Shaping a minibinder against a Streptomyces MarR regulator

The target is a MarR family winged helix-turn-helix transcriptional regulator from an unclassified Streptomyces, possibly just one domain of it. The site is largely helical, joining a stretch near the N-terminus to a helix near the C-terminus, and the 84-residue binder meets it mainly with helices 3 and 4. All structures and outcomes here are computed from models of the interface, and none is measured.

Target sequence: MAANVAGEDRLENQWRDILSVHARTMCEIDRALHPHGLGASDFEVLDVLVSSELAHEGEHCRVQNIADRVHLSQSALSRLIGRLEKDGLVERTGCLEDRRGVWVALTRKGRDLHTEVRPLQRAVLTRMLNAQVRSS

Starting binder: QDDPFDFLFSFMTEEEREEFQRNIEHNEFSEYVREHAASMLRKYEEIENRKDKSPEEKEEELEELKRIMKRNLAFFLDIMKEFQ

Structure prediction before any mutation:
């Protein structure tokens, strides 16, 4: 009885530690990217689109595929994509196979901004994840 | 054909350059700094090579670029100091 409760508390504390590292990491990325007009989630979407292009998956990416990789609800992602499109960083495109589907591609401006800020975001990510490993 | 680090150093005082150099050596974050510097150098060259801009417009763009670079270098320096 007591041993089971202690084990469950330790598991829950481990889970909360993971959530804490994630939240703090996103906060630090937000801070680093704020002067560039980007949030951490904005960057994640740009990063997924760049990754898709490099993997030769085409220049367009379906919103559902983006949502799966950035772990956002479709409604949250739709609002984020709208913001990025307003800023000229991405554009919505049509698809011949799915006229109701939403496909997204980087603009040149979006590609350039991603290149500019990627080392900042990667530096924060490395710092926060290296601290996580050392503390475990 | 400018080296990205030589480019960055050209916008620093001697004191800033010395502080930066002390922190960049054997620092795991040096490649991120080099990557950023290379990106900024390409933007600088694009601005300088624009034929459709006046000298005044280019100067404004270059000053904005310098401001961004200084802000980001301060950010990198803070991170590198944490990992000394």
């Amino acid at each position: 009885m007591a041993a089971n409760v202690a084990g469950e508390d330790r598991l829950e504390n481990q889970w909360r530690d993971i959530l804490s590292v994630h939240a703090r990491t996103m906060c630090e990325i937000d801070r680093a990217l704020h002067p560039h007009g980007l949030g951490a989630s904005d960057f994640e979407v740009l990063d997924v689109l760049v990754s898709s292009e490099l993997a030769h998956e085409g220049e367009h990416c379906r919103v559902q595929n983006i949502a799966d990789r950035v772990h956002l609800s479709q409604s949250a992602l739709s609002r984020l994509i709208g913001r990025l499109e307003k800023d000229g960083l991405v554009e919505r495109t049509g698809c011949l196979e799915d006229r109701r589907g939403v496909w997204v591609a980087l603009t040149r401006k979006g590609r350039d901004l991603h290149t500019e800020v990627r080392p900042l975001q990667r530096a924060v990510l490395t710092r926060m994840l290296n601290a996580q490993v050392r503390s475990s | 054909q400018d080296d990205p680090f030589d480019f960055l150093f050209s916008f620093m005082t001697e004191e800033e350059r010395e502080e930066f150099q002390r922190n960049i050596e054997h620092n795991e974050f040096s490649e991120y700094v080099r990557e950023h510097a290379a990106s900024m150098l390409r933007k600088y060259e694009e601005i300088e090579n624009r034929k459709d801009k006046s000298p005044e417009e280019k100067e404004e763009e270059l000053e904005e670029l310098k401001r961004i670079m200084k802000r980001n270098l301060a950010f990198f320096l803070d991170i590198m100091k944490e990992f000394q």

Each round alters the parent, the best design so far. Residues belong to the binder unless identified as the target's.

1. The predicted consequence of F29L, Y32Q, H36E and E46V is sharply weakened binding, with no reliable pose. In the parent, F29 and Y32 cover the target helix around A123, H36 hydrogen-bonds to the backbone of target E116, and E46 pairs with target R108. Shedding aromatic surface while putting an acid near target E116 could explain the loss, though no single substitution can be blamed.

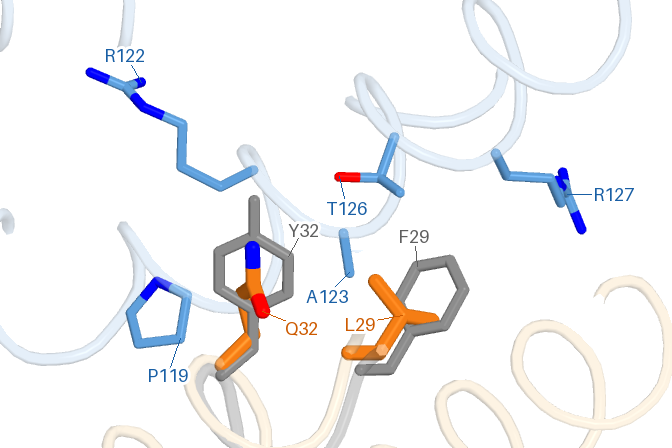
Y32Q and F29L beside target P119, R122, A123, T126 and R127, with old side chains gray, new ones orange and target residues blue. Each close-up shows one of several predicted models, with close polar atoms joined by dashes; only those that persist from model to model count as bonds in the text.

2. Where E35K and E82D are made, modelled affinity falls steeply and the placement becomes uncertain. The parent's E35 and E82 form salt bridges with target R118 and R127, respectively. Lysine would face a like charge, and the shorter aspartate may struggle to reach its partner.

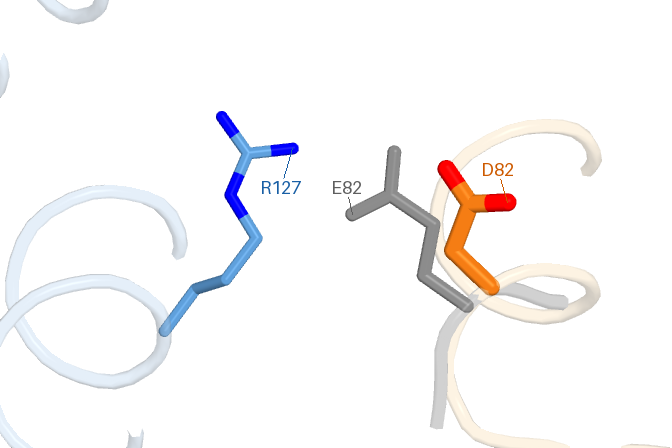
E82D near target R127, with the variant laid onto the parent's pose.

3. Binding with S39R, F75Y and I79R is predicted to worsen greatly, and no convincing complex emerges. S39 only grazes the target, but on helix 4, F75 rests on target A32, L120 and V124, and I79 lies against target R127. A hydroxyl on that greasy patch and an arginine beside another arginine are both plausible liabilities.

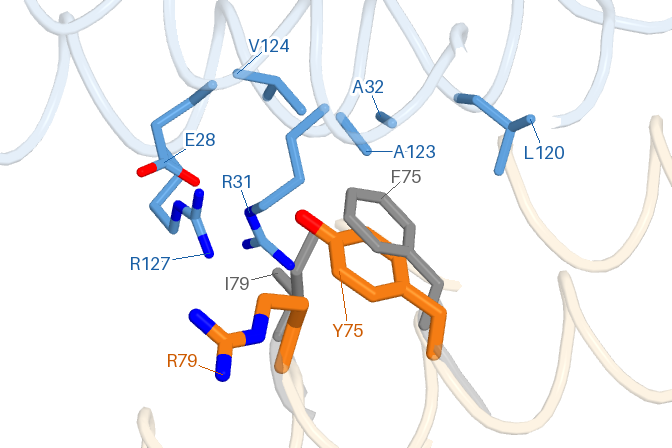
F75Y and I79R overlaid on the parent's pose, near target A32, L120, V124 and R127.

4. Scoring F29Y, H36Y and R71A suggests better binding to the target. Y29 keeps the phenylalanine's packing and adds a hydrogen bond to the backbone of target R127. Y36 gives up the histidine's backbone bond but spreads from target P119 onto L120, while A71 still touches target P35. Elsewhere, I68 settles against target P35 and H36, S39 meets target E116, and F83 leaves target R127. Broader packing may account for the gain, and the trio becomes the new parent.

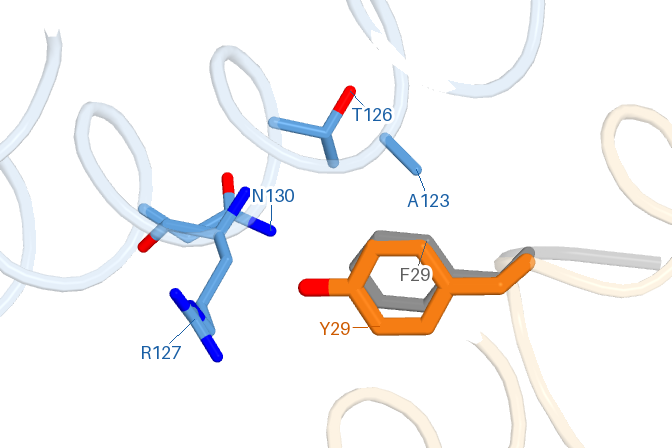
F29Y among target A123, T126, R127 and N130.

5. The expected consequence of K43I and I68K is much weaker binding. I43 abandons the salt bridge to target E116, and K68 takes it up but loses the isoleucine's contact with target P35. Y36 also comes off target L120, and N72 loses a hydrogen bond to the backbone of target A32. Moving the positive charge apparently cannot repay the disturbed packing.

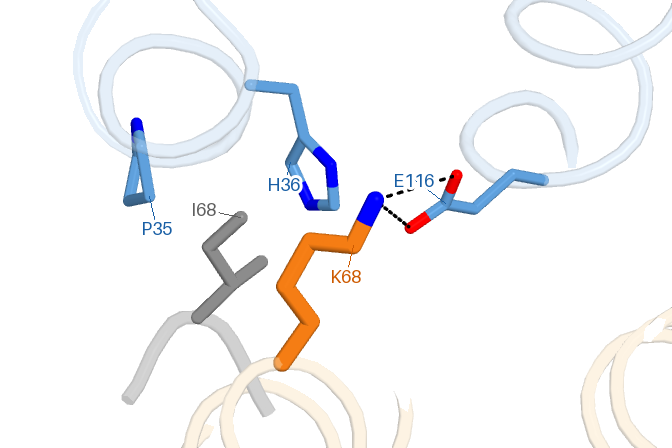
I68K with target P35, H36 and E116.

6. Where E28G and E35R are made, computed affinity drops a long way, leaving no trustworthy pose. Glycine removes the loop side chain that hydrogen-bonds to target N130. Arginine, like the lysine in round 2, puts a positive charge opposite target R118, so repulsion is a reasonable suspicion.

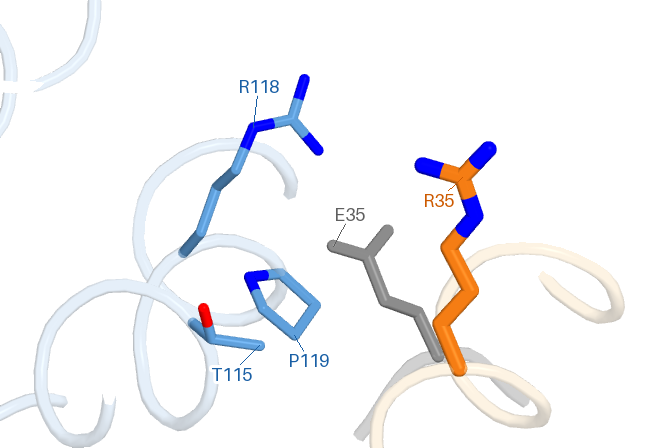
E35R superposed on the parent's pose, beside target T115, R118 and P119.

7. Binding with Y29L, E35R and I68L worsens markedly in the model, which cannot settle on a placement. Leucine at 29 lacks both the ring that covers target A123, T126 and R127 and the hydrogen-bonding hydroxyl, while L68 reshapes the contact with target P35. With the charge at 35 reversed again, neither leucine can be judged alone.

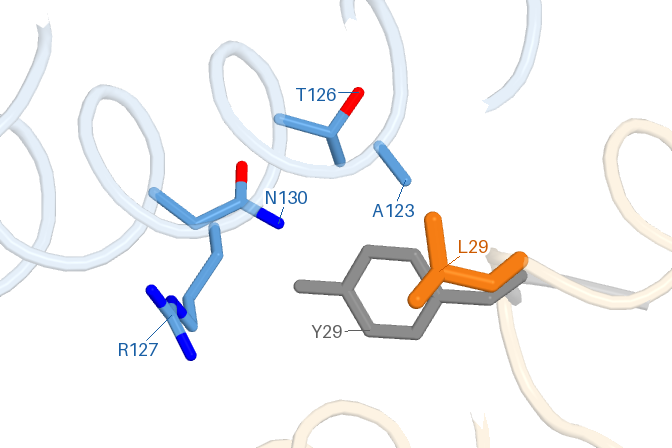
Y29L set onto the parent's pose, near target A123, T126, R127 and N130.

8. Scoring Y32P and F76Y suggests far poorer binding, without a dependable pose. Y32 lies across target P119, R122 and A123 and hydrogen-bonds to target T126. Proline would erase much of that surface and probably distort helix 3. Y76, meanwhile, brings a polar group to a ring that sits against target L120.

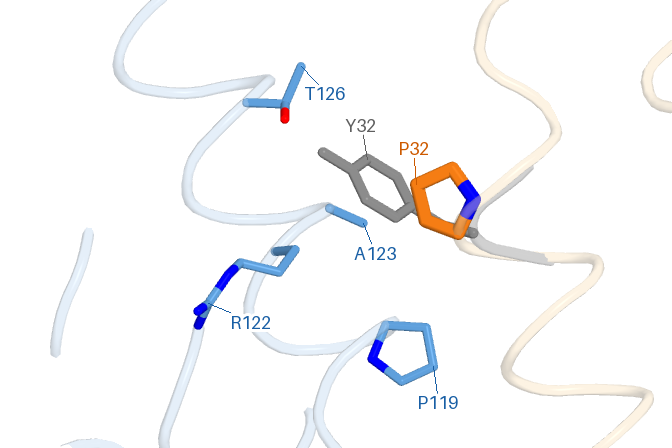
Y32P placed on the parent's pose, facing target P119, R122, A123 and T126.

9. The modelled consequence of E28D, E46M, I68Y and I79L is greatly weakened binding and an unresolved docking position. D28 shortens the side chain reaching target N130, M46 removes an acid near target D112, and L79 rearranges the branching against target A123 and R127. A bulky Y68 might crowd target P35 and H36, but the parent's contacts cannot single out a cause.

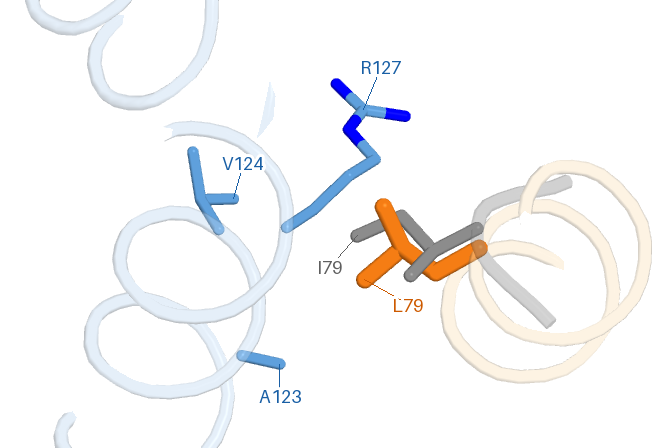
I79L next to target A123, V124 and R127.

10. Where F75D and E82V are made, predicted affinity plunges, and the model offers no credible arrangement. Aspartate puts a charge where F75 covers the nonpolar target residues A32, L120 and V124, which is likely to be costly. Valine also forfeits the salt bridge to target R127.

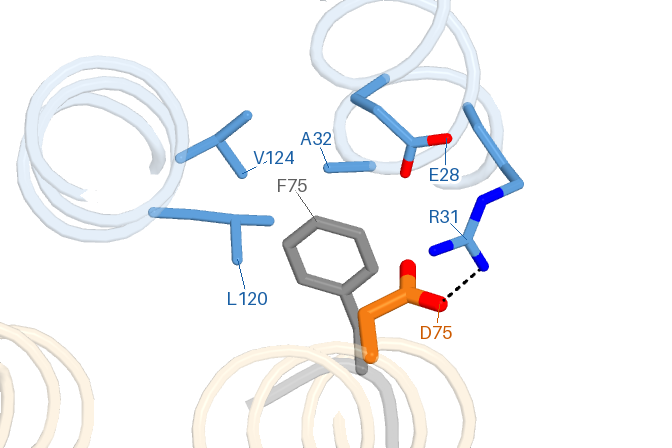
F75D with target E28, R31, A32, L120 and V124.

11. Binding with K43R and N72S is predicted to improve. R43 maintains the salt bridge to target E116. S72 still touches target L120 but gives up the asparagine's hydrogen bonds to target H36 and the target A32 backbone. The binder's Y36 now packs against target H36 and hydrogen-bonds to it, perhaps because serine leaves more room. Both substitutions are carried forward.

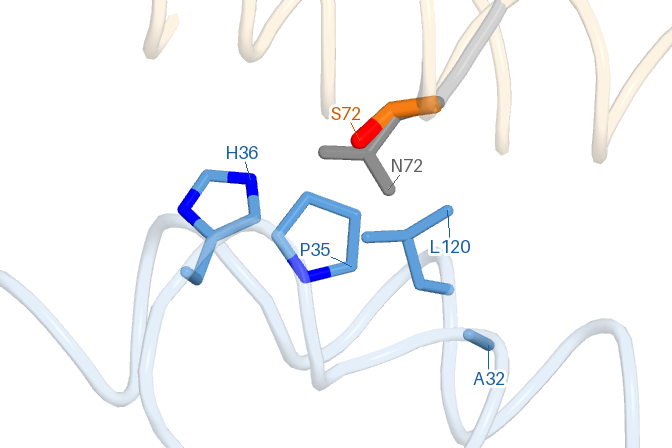
N72S amid target A32, P35, H36 and L120.

12. Scoring E28P, E46N, E61A and I79L suggests stronger binding, and all four enter the parent. The contacts offer little explanation. P28 loses the hydrogen bond to target N130, positions 46 and 61 have no lasting contact before or after, and L79 meets target A123 and R127 just as isoleucine does. Proline may stiffen the loop. I79L also appears in round 9, so it is evidently tolerable in different company.

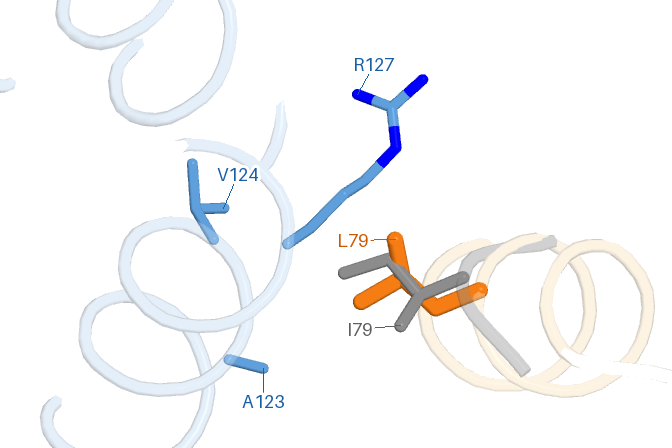
I79L against target A123, V124 and R127.

13. The computed consequence of E35Q and E45K is essentially preserved binding, so the parent stays. Q35 loses the salt bridge to target R118 but keeps its packing on target P119, and position 45 stays clear of the interface. The bridge thus looks dispensable, which suggests that a positive charge at 35 matters more than a missing acid.

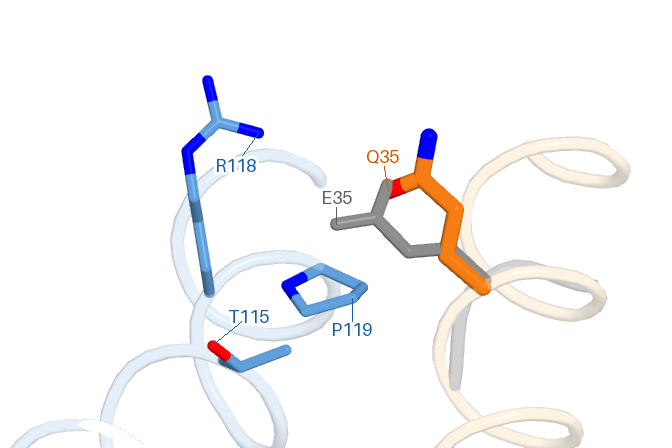
E35Q beside target T115, R118 and P119.

14. Where P28I, Y32L, Y36F and F76W are made, modelled affinity declines. L32 and F36 retain much of their packing but lose the hydrogen bonds to target T126 and H36, respectively. W76 extends to target A123, and I28 merely brushes the target. M40, I68 and S72 lose their respective contacts with target H36, P35 and L120. The missing hydroxyls, or a tryptophan that shifts the fit, could be responsible.

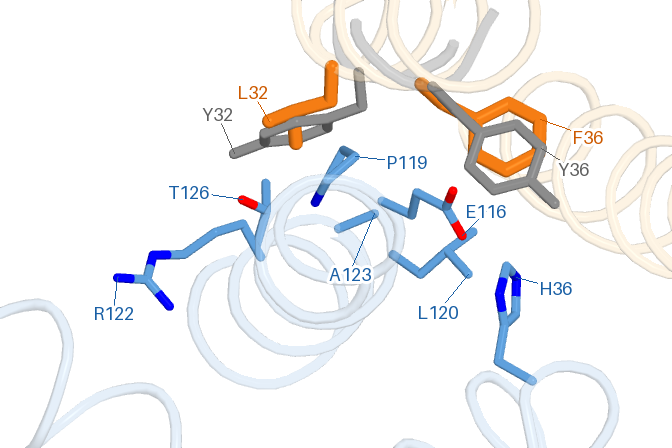
Y32L and Y36F with target H36, E116, P119, L120, R122, A123 and T126.

15. Binding with F9K and E35Q is expected to hold about level, and neither is adopted. Position 9, on helix 1, makes no stable target contact with either side chain. Q35 again rests on target P119 without the salt bridge, reinforcing round 13, and E82 loses its packing on target R127 at no evident cost.

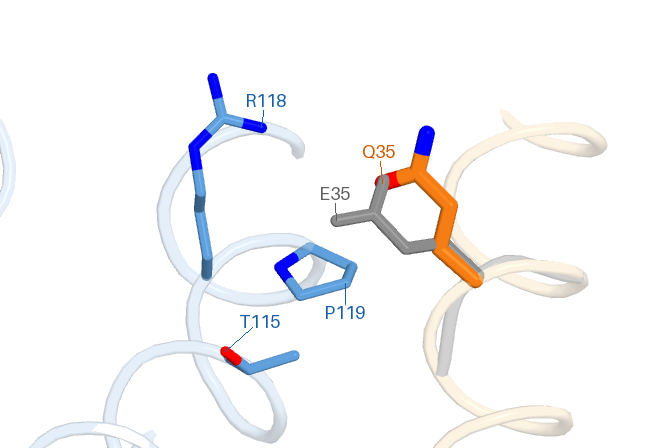
E35Q near target T115, R118 and P119.

16. Scoring N49A and R67K suggests roughly unchanged binding, and the parent is retained. Although they lie on helices 3 and 4, neither position engages the target steadily before or after, which fits the flat result.

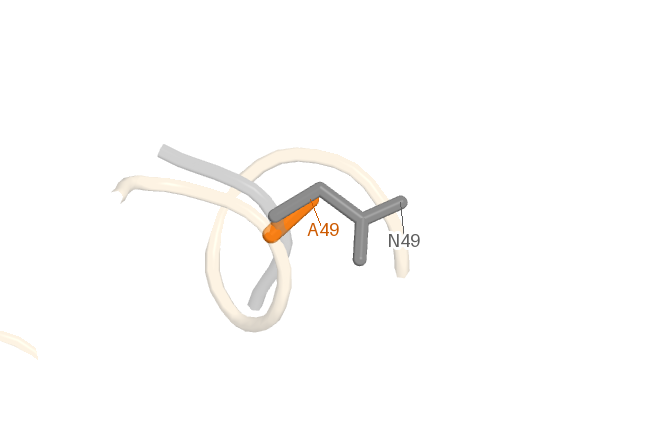
N49A, with no target residue close enough to be drawn.

17. The predicted consequence of Y29N, R43E and I68L is severely weakened binding, with the pose left in doubt. Asparagine removes the ring lying on target A123 and T126, and E43 turns the attraction to target E116 into likely repulsion. I68L again alters the packing at target P35 and H36, but its share remains unknown.

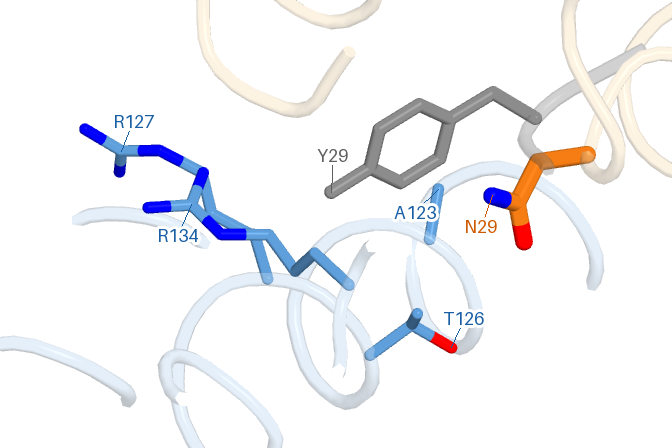
Y29N laid onto the parent's pose, near target A123, T126, R127 and R134.

18. Where F9K and S39A are made, computed affinity is about the same, so the parent stands. K9 again stays off the target. A39 keeps the serine's contact with target E116 and also touches target T115, suggesting that the hydroxyl contributes little.

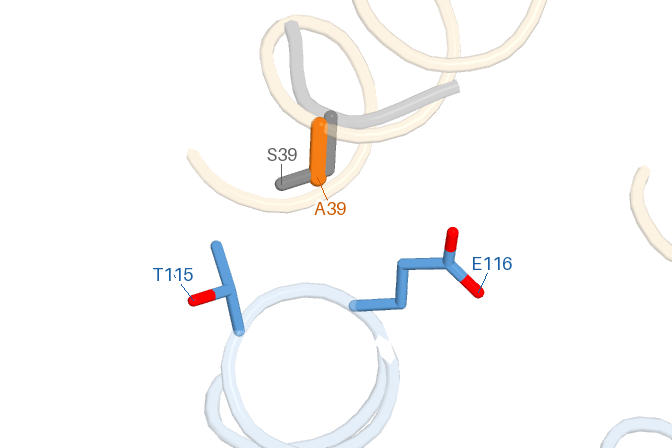
S39A beside target T115 and E116.

The best design is the one from round 12, carrying E28P, F29Y, H36Y, K43R, E46N, E61A, R71A, N72S and I79L. It is predicted to bind far better than the starting design, with a confidently modelled interface.

Final binder: QDDPFDFLFSFMTEEEREEFQRNIEHNPYSEYVREYAASMLRRYENIENRKDKSPEEKEEALEELKRIMKASLAFFLDLMKEFQ

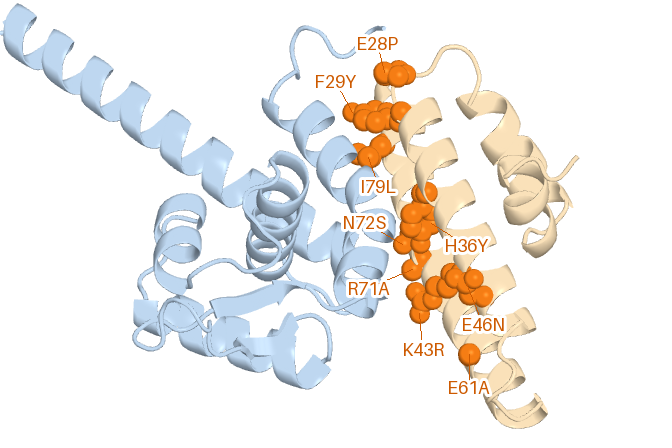
The whole final complex, with the target pale blue, the binder pale orange and side chains that differ from the start as orange spheres.

Most substitutions come in groups, so individual preferences remain inferences. On helix 3, the predictions favor tyrosines at 29, 32 and 36, covering the target helix from P119 to T126, with the latter two hydrogen-bonding to target T126 and H36. On helix 4 they favor nonpolar packing: I68 at target P35, F75 and F76 around target L120, and leucine or isoleucine at 79 against target A123 and R127. Small side chains suit 39, 71 and 72.

Around this core, the models favor a positive residue at 43 for target E116 and glutamate at 82 for target R127, while 35 accepts glutamate or glutamine. They argue against a positive charge at 35 or 79, an acid at 43, polar groups at 75, lysine at 68, proline at 32, and trading the aromatic rings for smaller side chains.